# Refining a nanobody against a PTS EIIA type-2 domain-containing protein

The target is a PTS EIIA type-2 domain-containing protein from Bacteria candidate phyla.

Target sequence: MEILDILHPQCVNLNLKAKTKNELFEEMVDMMAAAGLLTNKKTALAAVKEREKLMSTGIGDGVAIPHAKCNAAEHLVAAFGRTGTGINYQSLDDEPVYLIFLLVTPESESSPHVKALARISRLLKHKFLRQSLLEAKTAQEVLDIIRDEDRRI

Starting nanobody, numbered sequentially along the chain: QVQLVESGGGLVQAGGSLRLSCAASGFDSDYFNYGWYRQAPGKEREFVAAINIILEKTYYADSVKGRFTISRDNAKNTVYLQMNSLKPEDTAVYYCAVGAVPLSPVPEEYDYWGQGTQVTVSS

Here is the predicted structure of the unmutated complex.
Amino acid sequence: MEILDILHPQCVNLNLKAKTKNELFEEMVDMMAAAGLLTNKKTALAAVKEREKLMSTGIGDGVAIPHAKCNAAEHLVAAFGRTGTGINYQSLDDEPVYLIFLLVTPESESSPHVKALARISRLLKHKFLRQSLLEAKTAQEVLDIIRDEDRRI
Amino acid sequence: QVQLVESGGGLVQAGGSLRLSCAASGFDSDYFNYGWYRQAPGKEREFVAAINIILEKTYYADSVKGRFTISRDNAKNTVYLQMNSLKPEDTAVYYCAVGAVPLSPVPEEYDYWGQGTQVTVSS
Repeated sequence: MEILDILHPQCVNLNLKAKTKNELFEEMVDMMAAAGLLTNKKTALAAVKEREKLMSTGIGDGVAIPHAKCNAAEHLVAAFGRTGTGINYQSLDDEPVYLIFLLVTPESESSPHVKALARISRLLKHKFLRQSLLEAKTAQEVLDIIRDEDRRI
Repeated sequence: QVQLVESGGGLVQAGGSLRLSCAASGFDSDYFNYGWYRQAPGKEREFVAAINIILEKTYYADSVKGRFTISRDNAKNTVYLQMNSLKPEDTAVYYCAVGAVPLSPVPEEYDYWGQGTQVTVSS
């Protein structure tokens, strides 16, 4: 699976307005719903919030991967978000989050869910890639950066 | 598919040390978050420590910070839990698990679990 199979161009936001973790989830889930990718926006948002309560999905180095398995989409879908101001996310390294990949996965797609999380985590290990995403000026640049690095690994 | 086998448990006096091993076979490169959990008699399974072997990040439950160290031997697909300054309260069956999501206490986010190894700390 390639990340661009699940990350749609309409779900790339380079200038998130959210100031808190919960506002971030709302803004990103709203974007996915507006793109027609969710069958139930409220279910998706509630599931992401409930998953976050169990353990922070802020994995460090300015990155978070909020996610949930719930029947709010027909297939696994992802969204990308960036904020310049940083969000207090209670990440593992106690640093603010600037880059966000949010995943919503139907309950029936457990294997794709695990594979997508693993692939996104592996992609974001590289400081060069994180810096490129922070500097990207358009949604297409974000997609190009992700596609090129995903094919290298 | 990944299979996890724990070893290194046993009986030890309070203040002593043990090193647990979690050997993974059938390794899938998409699985890189390893966790140690424990379950004492009559209690729920609780999180002990986790490592993301790609991002090289670790996390510990407050009850074990400074006493336990999670580590990894990449060449052998093995994750370790070094347990020092053991207390009777550490007595439990210790489980290894692996998944893609880092540092989750929720079993459903770890796809594979080991059978467990008993650690008994006598006072």

All structures and binding effects here are computational predictions, not experimental measurements.

## Candidate 1: L55E/Y59V/L103W

In the binder's CDR2, Leu55 packs against target Ile59 and Lys125. Binder Tyr59 (CDR2) and Leu103 (CDR3) both rest on target Met55 and Leu92. The predicted interaction between the target and the L55E/Y59V/L103W variant is essentially unaffected, so the starting design remains the baseline. The variant cannot be placed reliably, so this tie says little about which side chains fit.

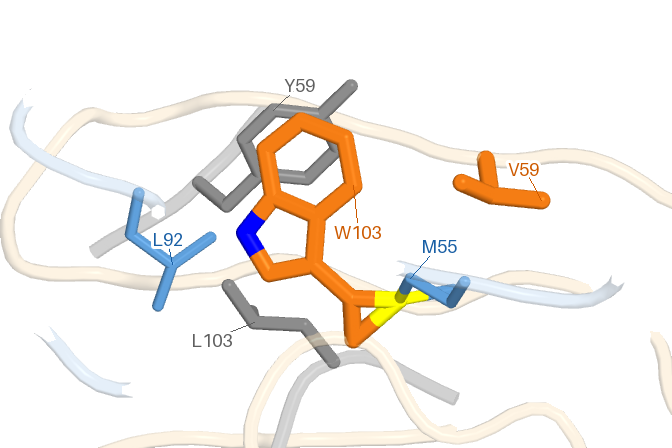
L103W and Y59V beside target Met55 and Leu92, with old side chains gray, new ones orange and target residues blue. In every panel, a dashed line is a polar contact in that particular model; the text goes by what most predictions agree on, which may be fewer bonds.

## Candidate 2: A100P

Ala100 in CDR3 sits against Val114, Leu117 and Ala118 on a target helix. Variant A100P behaves as a greatly improved binder in the model and becomes the baseline.

Proline keeps these contacts while the pose shifts. Binder Tyr31 moves from target Val114 to Ala118, and Phe32 leaves Ala118 and Ser121. Binder Pro102 now packs on target Leu92, whose backbone forms a hydrogen bond with binder Lys57. Proline probably helps by stiffening the loop while offering a compact nonpolar surface to the helix.

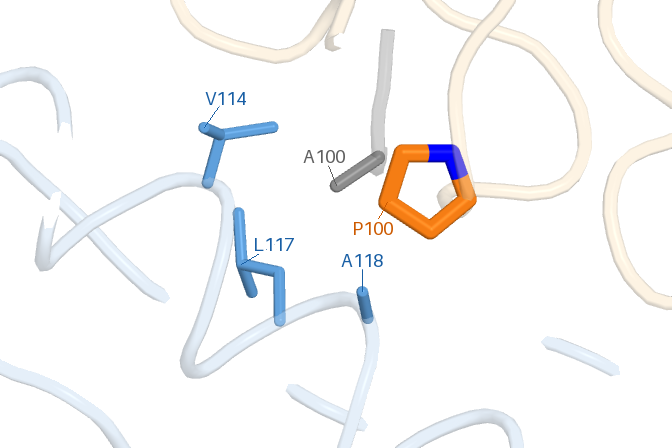
A100P with target Val114, Leu117 and Ala118.

## Candidate 3: L103I/Y110H/D111R

Within CDR3, Leu103 covers target Met55 and Leu92, Tyr110 grazes Val114, and Asp111 packs on Val114 and forms a salt bridge with Lys115. If L103I/Y110H/D111R is applied, predicted binding drops sharply. No dependable pose emerges. Arginine would put a positive charge beside target Lys115, though the other mutations may also contribute.

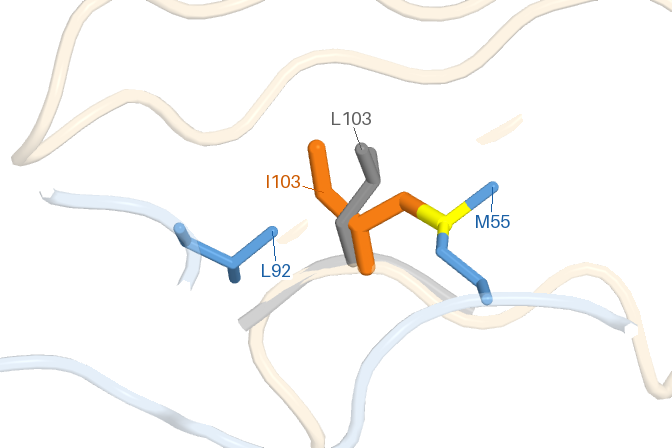
L103I with target Met55 and Leu92.

## Candidate 4: D28T/Y112Q

Asp28 in CDR1 only brushes target Arg122, and Tyr112 in CDR3 has no lasting target contact. When introduced into this binder, D28T/Y112Q improves predicted binding, and both mutations join the baseline. Neither new residue holds a contact. Binder Ser29 gains a backbone hydrogen bond to target Lys125, while binder Asp111 lets go of Val114 and Lys115. These changes do not readily explain the gain.

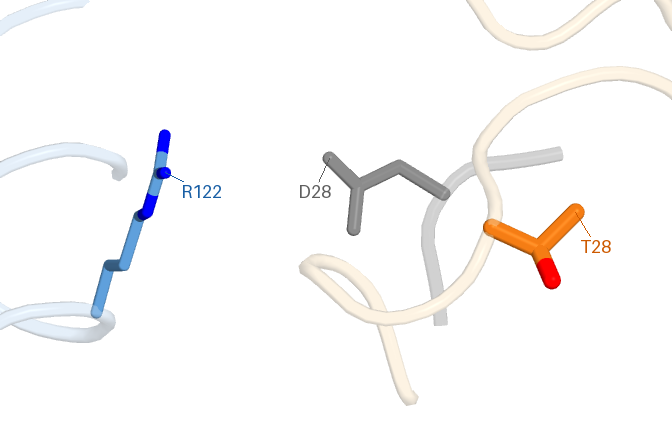
D28T with target Arg122.

## Candidate 5: P102H

Pro102 in CDR3 lies against target Ile59 and Leu92, both hydrophobic loop residues. The P102H variant is predicted to bind the target far worse. Yet histidine keeps both contacts and adds a hydrogen bond to the Ile59 backbone, while binder Pro105 and Asp111 gain packing on target Met55 and Val114, respectively. Losing proline's rigidity, or partly burying a polar ring, may cost more than these contacts return.

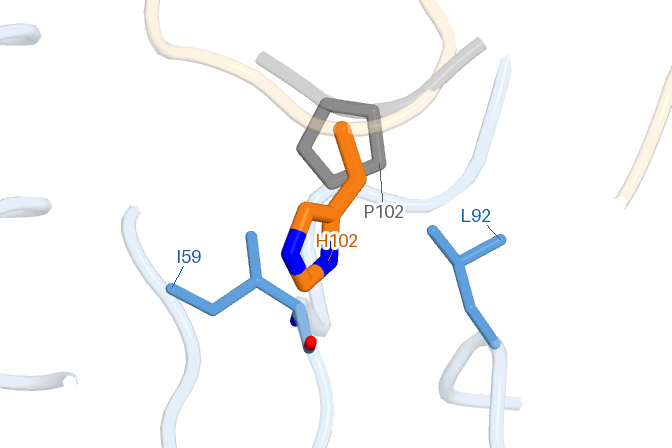
P102H with target Ile59 and Leu92.

## Candidate 6: S29E/P107E/Q112Y

Ser29 in CDR1 makes a backbone hydrogen bond to target Lys125, while CDR3's Pro107 and Gln112 have no steady partners. The modelled interaction with the S29E/P107E/Q112Y variant is about the same, and the baseline stands.

Glu29 keeps the hydrogen bond, as a backbone contact allows. Glu107 finds no partner, and Tyr112 skims target Lys115. Binder Asp111 recovers Val114 and its Lys115 salt bridge, but binder Val101 loses packing on target His67, so gains and losses may cancel.

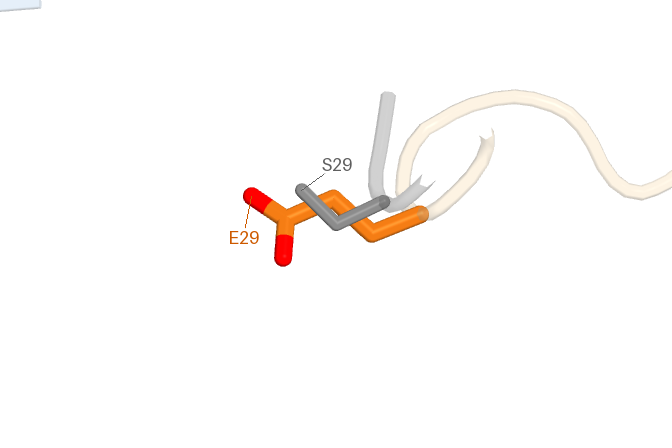
S29E, with no target residue close enough to be drawn.

## Candidate 7: D30Y/P100W/L103F

Asp30 in CDR1 forms a salt bridge with target Arg122. Binder Pro100 meets target Val114, Leu117 and Ala118, and binder Leu103 meets Met55 and Leu92. Variant D30Y/P100W/L103F behaves as a severely compromised binder in the prediction. Its position on the target is uncertain. Removing a charge pair and adding bulky rings at close contacts could each be responsible.

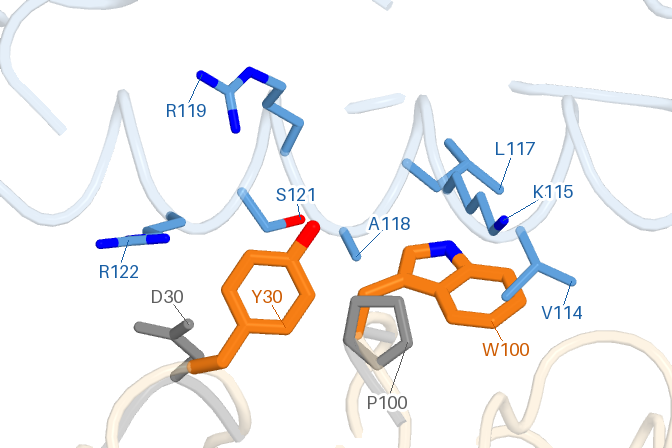
P100W and D30Y beside the target stretch from Val114 to Arg122.

## Candidate 8: S29E/F32P/Q112Y

In CDR1, Ser29 hydrogen-bonds through its backbone to target Lys125, and Phe32 packs on the same lysine. Binder Gln112 has no steady contact. If S29E/F32P/Q112Y is applied, predicted binding goes up. This becomes the baseline, with tyrosine restored at 112.

Glu29 and Tyr112 only graze target Lys125 and Lys115, respectively, and Pro32 holds no contact. Binder Glu108 gains packing on target Lys69, and Asp111 on Val114 and Lys115, while binder Pro100 loses Val114 and Pro102 loses Leu92. Comparison with candidate 6 hints that Pro32 helps, perhaps by shaping CDR1, but that candidate also carried P107E, so the credit is uncertain.

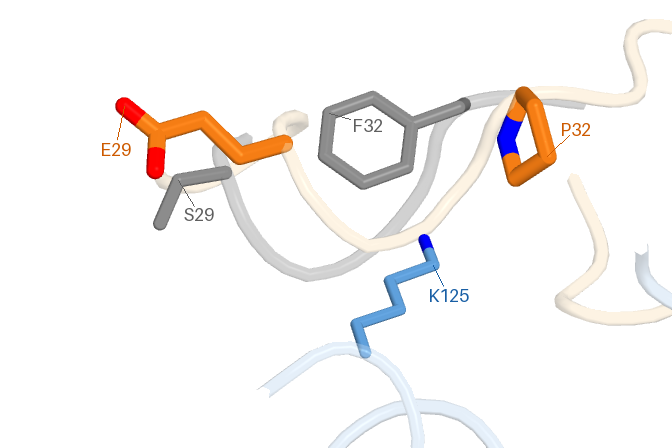
S29E and F32P with target Lys125.

## Candidate 9: L55F/E109Q/Y110F

Binder Leu55 now rests on target Leu92, and Tyr110 lightly touches Val114. Glu109 in CDR3 forms a salt bridge with target Arg51 and both packs against and hydrogen-bonds to His67. Introducing L55F/E109Q/Y110F strongly impairs predicted binding. The model finds no trustworthy pose. Glutamine cannot form the salt bridge, a plausible cause that cannot be separated from the two phenylalanines.

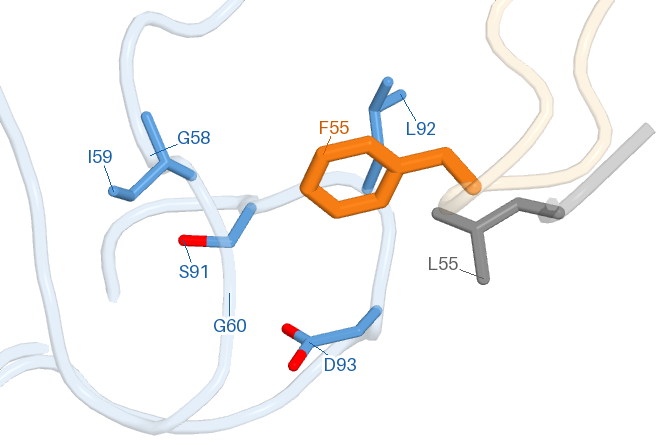
L55F laid onto the baseline's pose, near target Ile59, Leu92 and Asp93.

## Candidate 10: Y31H/L103T/E109D

Tyr31 in CDR1 packs on target Ala118. Binder Leu103 covers target Met55 and Leu92, and binder Glu109 engages Arg51 and His67. The Y31H/L103T/E109D variant is expected to bind much worse.

Asp109 preserves glutamate's contacts, but His31 and Thr103 scarcely reach their partners, and binder Asp111 loses target Lys115. Binder Asn52 and Tyr59 gain packing on target Leu92, and Lys57 pairs with target Asp94. The smaller, more polar side chains at 31 and 103 may leave nonpolar surface poorly covered.

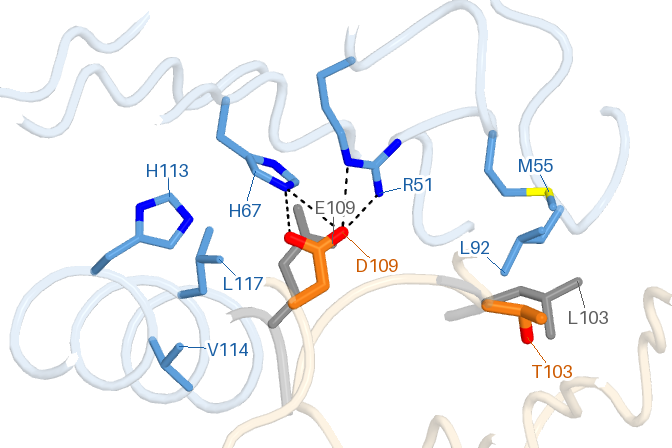
E109D and L103T with target residues including Arg51, Met55, His67 and Leu92.

## Candidate 11: L55M

Leu55 in CDR2 contacts target Leu92. The predicted interaction with the L55M variant is practically unchanged, and the baseline keeps leucine. Methionine retains Leu92 and also reaches target Asp93. A flexible hydrophobic side chain of similar size apparently serves equally well.

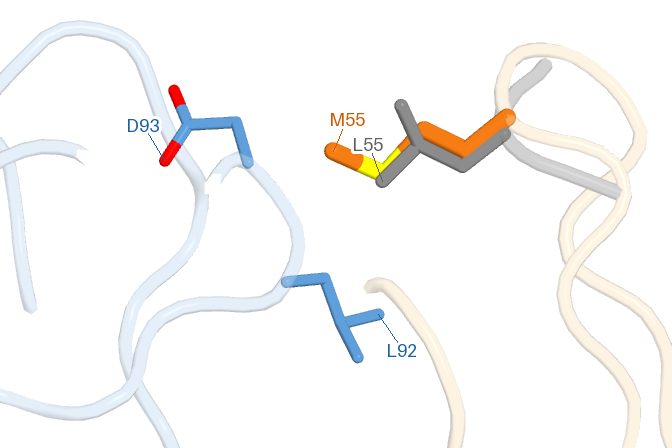
L55M with target Leu92 and Asp93.

## Candidate 12: Y31G/P100L/S104N

Binder Tyr31 leans on target Ala118, binder Pro100 on Leu117 and Ala118, and Ser104 in CDR3 just reaches target Arg51. Variant Y31G/P100L/S104N is modelled as a much weaker binder. It has no well-defined pose. Glycine removes a packing ring and leucine frees a constrained backbone, so both loops may lose their fit to the helix.

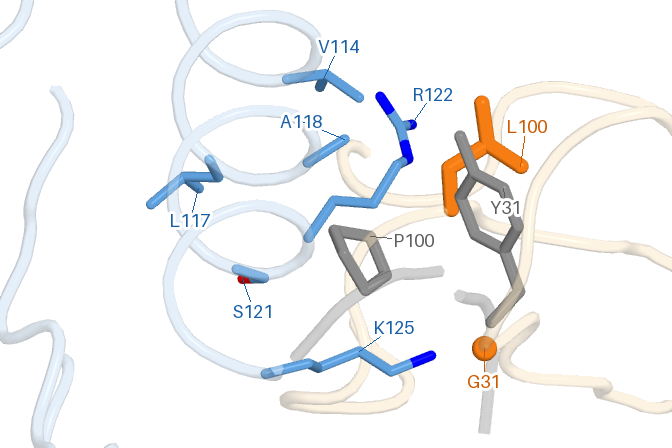
P100L and Y31G with target residues including Leu117, Ala118 and Arg122.

## Candidate 13: V101T/V106W/D111L

In CDR3, Val101 grazes target Arg51, His67 and Leu117, and Val106 packs on Arg51. Binder Asp111 packs on target Val114 and pairs with Lys115. With V101T/V106W/D111L applied, predicted binding falls steeply.

Thr101 packs on His67 and Leu117, and Trp106 adds target Leu54. Binder Pro100 gains a backbone hydrogen bond to target Ser121, and Pro102 regains Leu92. Leu111, however, keeps only Val114. The lost salt bridge may matter, but candidate 4 improved in the model while losing it, so the contacts give an incomplete explanation.

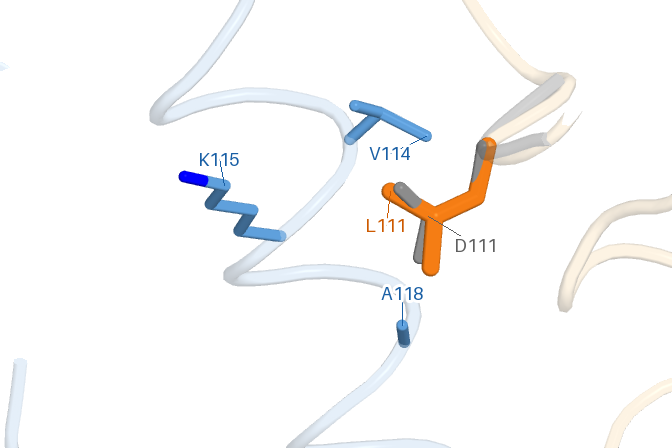
D111L with target Val114, Lys115 and Ala118.

## Candidate 14: F27W/L103Y

Phe27 in CDR1 makes no persistent contact, while binder Leu103 sits on target Met55 and Leu92. When introduced, F27W/L103Y greatly impairs computed binding.

Trp27 brushes target Arg122, and Tyr103 keeps leucine's partners. Binder Glu108 loses target Lys69, while binder Asn52, Lys57 and Val101 gain contacts with target Leu92, Asp94 and Leu117, respectively. The contacts offer no clear cause, though either larger ring might strain its loop.

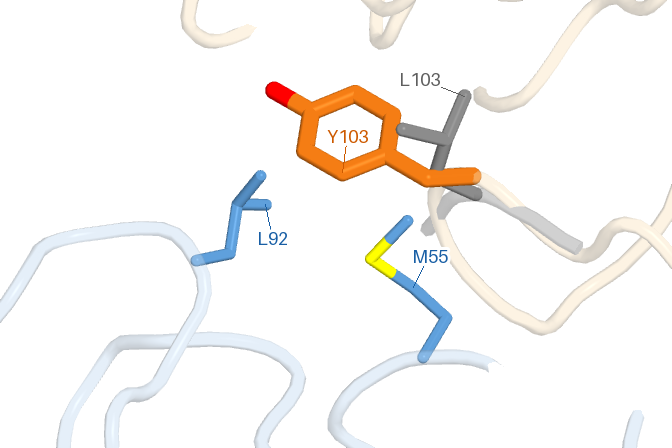
L103Y with target Met55 and Leu92.

## Candidate 15: Y112F

Tyr112 at the end of CDR3 makes glancing contact with target Lys115. The Y112F variant is predicted to bind about as well, and tyrosine stays. Phenylalanine makes the same faint contact, suggesting that the hydroxyl contributes little.

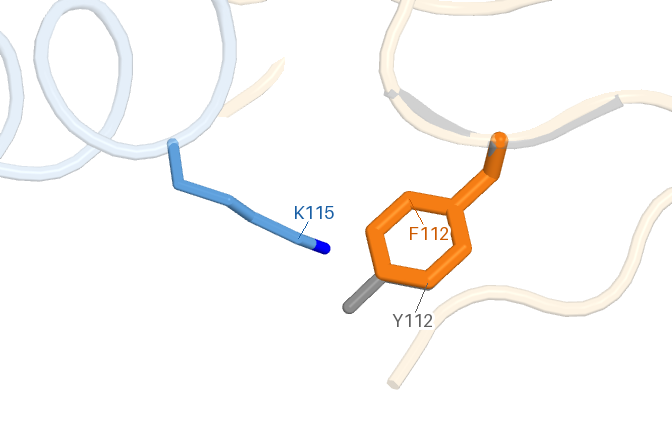
Y112F with target Lys115.

## Candidate 16: Y31F/Y59S/L103G

Binder Tyr31 touches target Ala118, binder Tyr59 touches Met55, and binder Leu103 spans Met55 and Leu92. The predicted interaction with the Y31F/Y59S/L103G variant suffers heavily.

Phe31 keeps Ala118, but Ser59 and Gly103 hardly touch Met55, and Gly103 loses Leu92. CDR3 contacts also rearrange, gaining backbone hydrogen bonds to target Ser121 and Arg51 while binder Val106 and Asp111 lose packing on Arg51 and Lys115. Stripping hydrophobic cover from target Met55 is a likely cause.

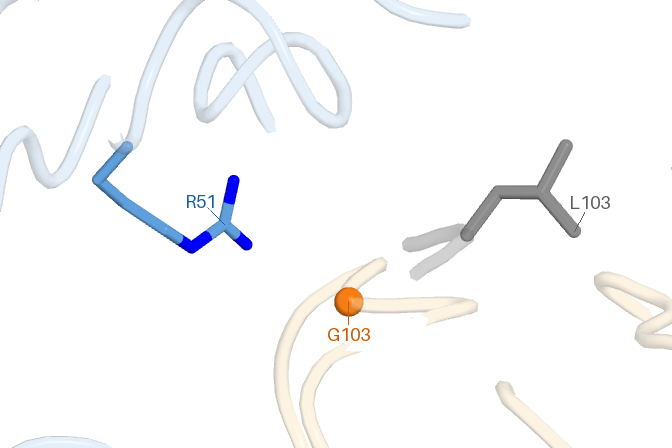
L103G near target Arg51, with the old binder laid onto the new pose.

## Candidate 17: P105Q/E109Y

Pro105 in CDR3 skims target Leu54 and Met55, while binder Glu109 holds Arg51 and His67. Variant P105Q/E109Y behaves as a far poorer binder in the calculation. No reliable pose is found. Tyrosine lacks the charge that complements Arg51, and losing proline may also loosen the loop.

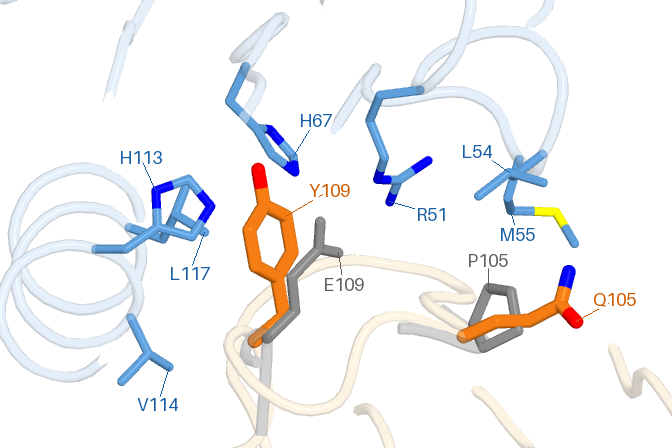
E109Y and P105Q laid onto the baseline's pose, near target Arg51, Leu54, Met55 and His67.

## Candidate 18: D30E/P100D/S104L

Binder Asp30 pairs with target Arg122, Pro100 packs on target Leu117 and Ala118, and Ser104 grazes target Arg51. If D30E/P100D/S104L is applied, predicted binding goes down markedly. The pose is unresolved. Glu30 retains a negative charge, whereas Asp100 would bring one to a nonpolar patch, making it the likelier, though unproven, cause.

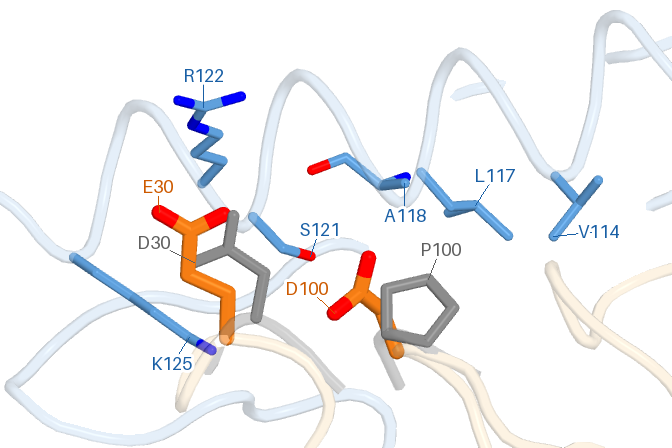
P100D and D30E laid onto the baseline's pose, near target Leu117, Ala118 and Arg122.

## The final design

The best design is candidate 8, which carries D28T/S29E/F32P/A100P relative to the start. It is predicted to bind far better than the starting nanobody, with a confidently modelled interface.

Final sequence: QVQLVESGGGLVQAGGSLRLSCAASGFTEDYPNYGWYRQAPGKEREFVAAINIILEKTYYADSVKGRFTISRDNAKNTVYLQMNSLKPEDTAVYYCAVGPVPLSPVPEEYDYWGQGTQVTVSS

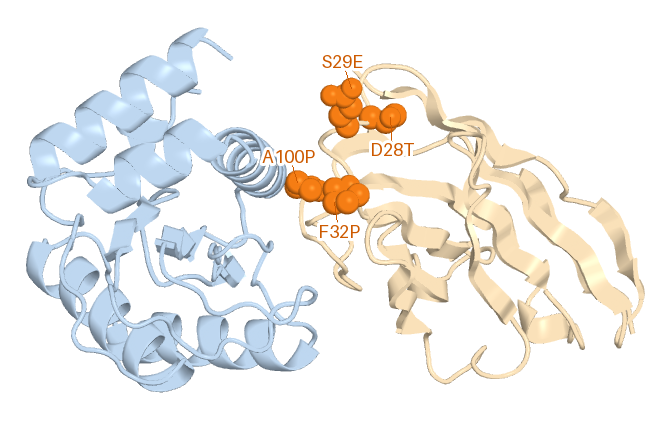
The final complex, with the target pale blue, the binder pale orange and side chains that differ from the start as orange spheres.

## What this target wants from a binder

The predictions favor a compact, proline-rich CDR3 on the target's nonpolar patches. Single mutations give the firmest evidence: proline beats alanine at binder position 100, against target Leu117 and Ala118, and beats histidine at 102, against target Ile59. Binder Leu103 and Tyr59 cover target Met55, Tyr31 supplies a ring against Ala118, and leucine or methionine at 55 meets Leu92. No candidate replacing Leu103 improves predicted binding, although each also carries other mutations.

Around this packing, the predictions favor acidic side chains facing the target's basic ones: binder Asp30 with Arg122, Glu109 with Arg51 and His67, and Asp111 with Lys115. Binder Val106 and Glu108 add packing on target Arg51 and Lys69. Peripheral positions 28, 29, 32 and 112 allow more freedom and may act indirectly.

The modelled results argue against bulky or charged replacements at 100, small or polar ones at 103, and removal of those acids, though this evidence comes from combined mutations. Extra contacts alone do not make a design better.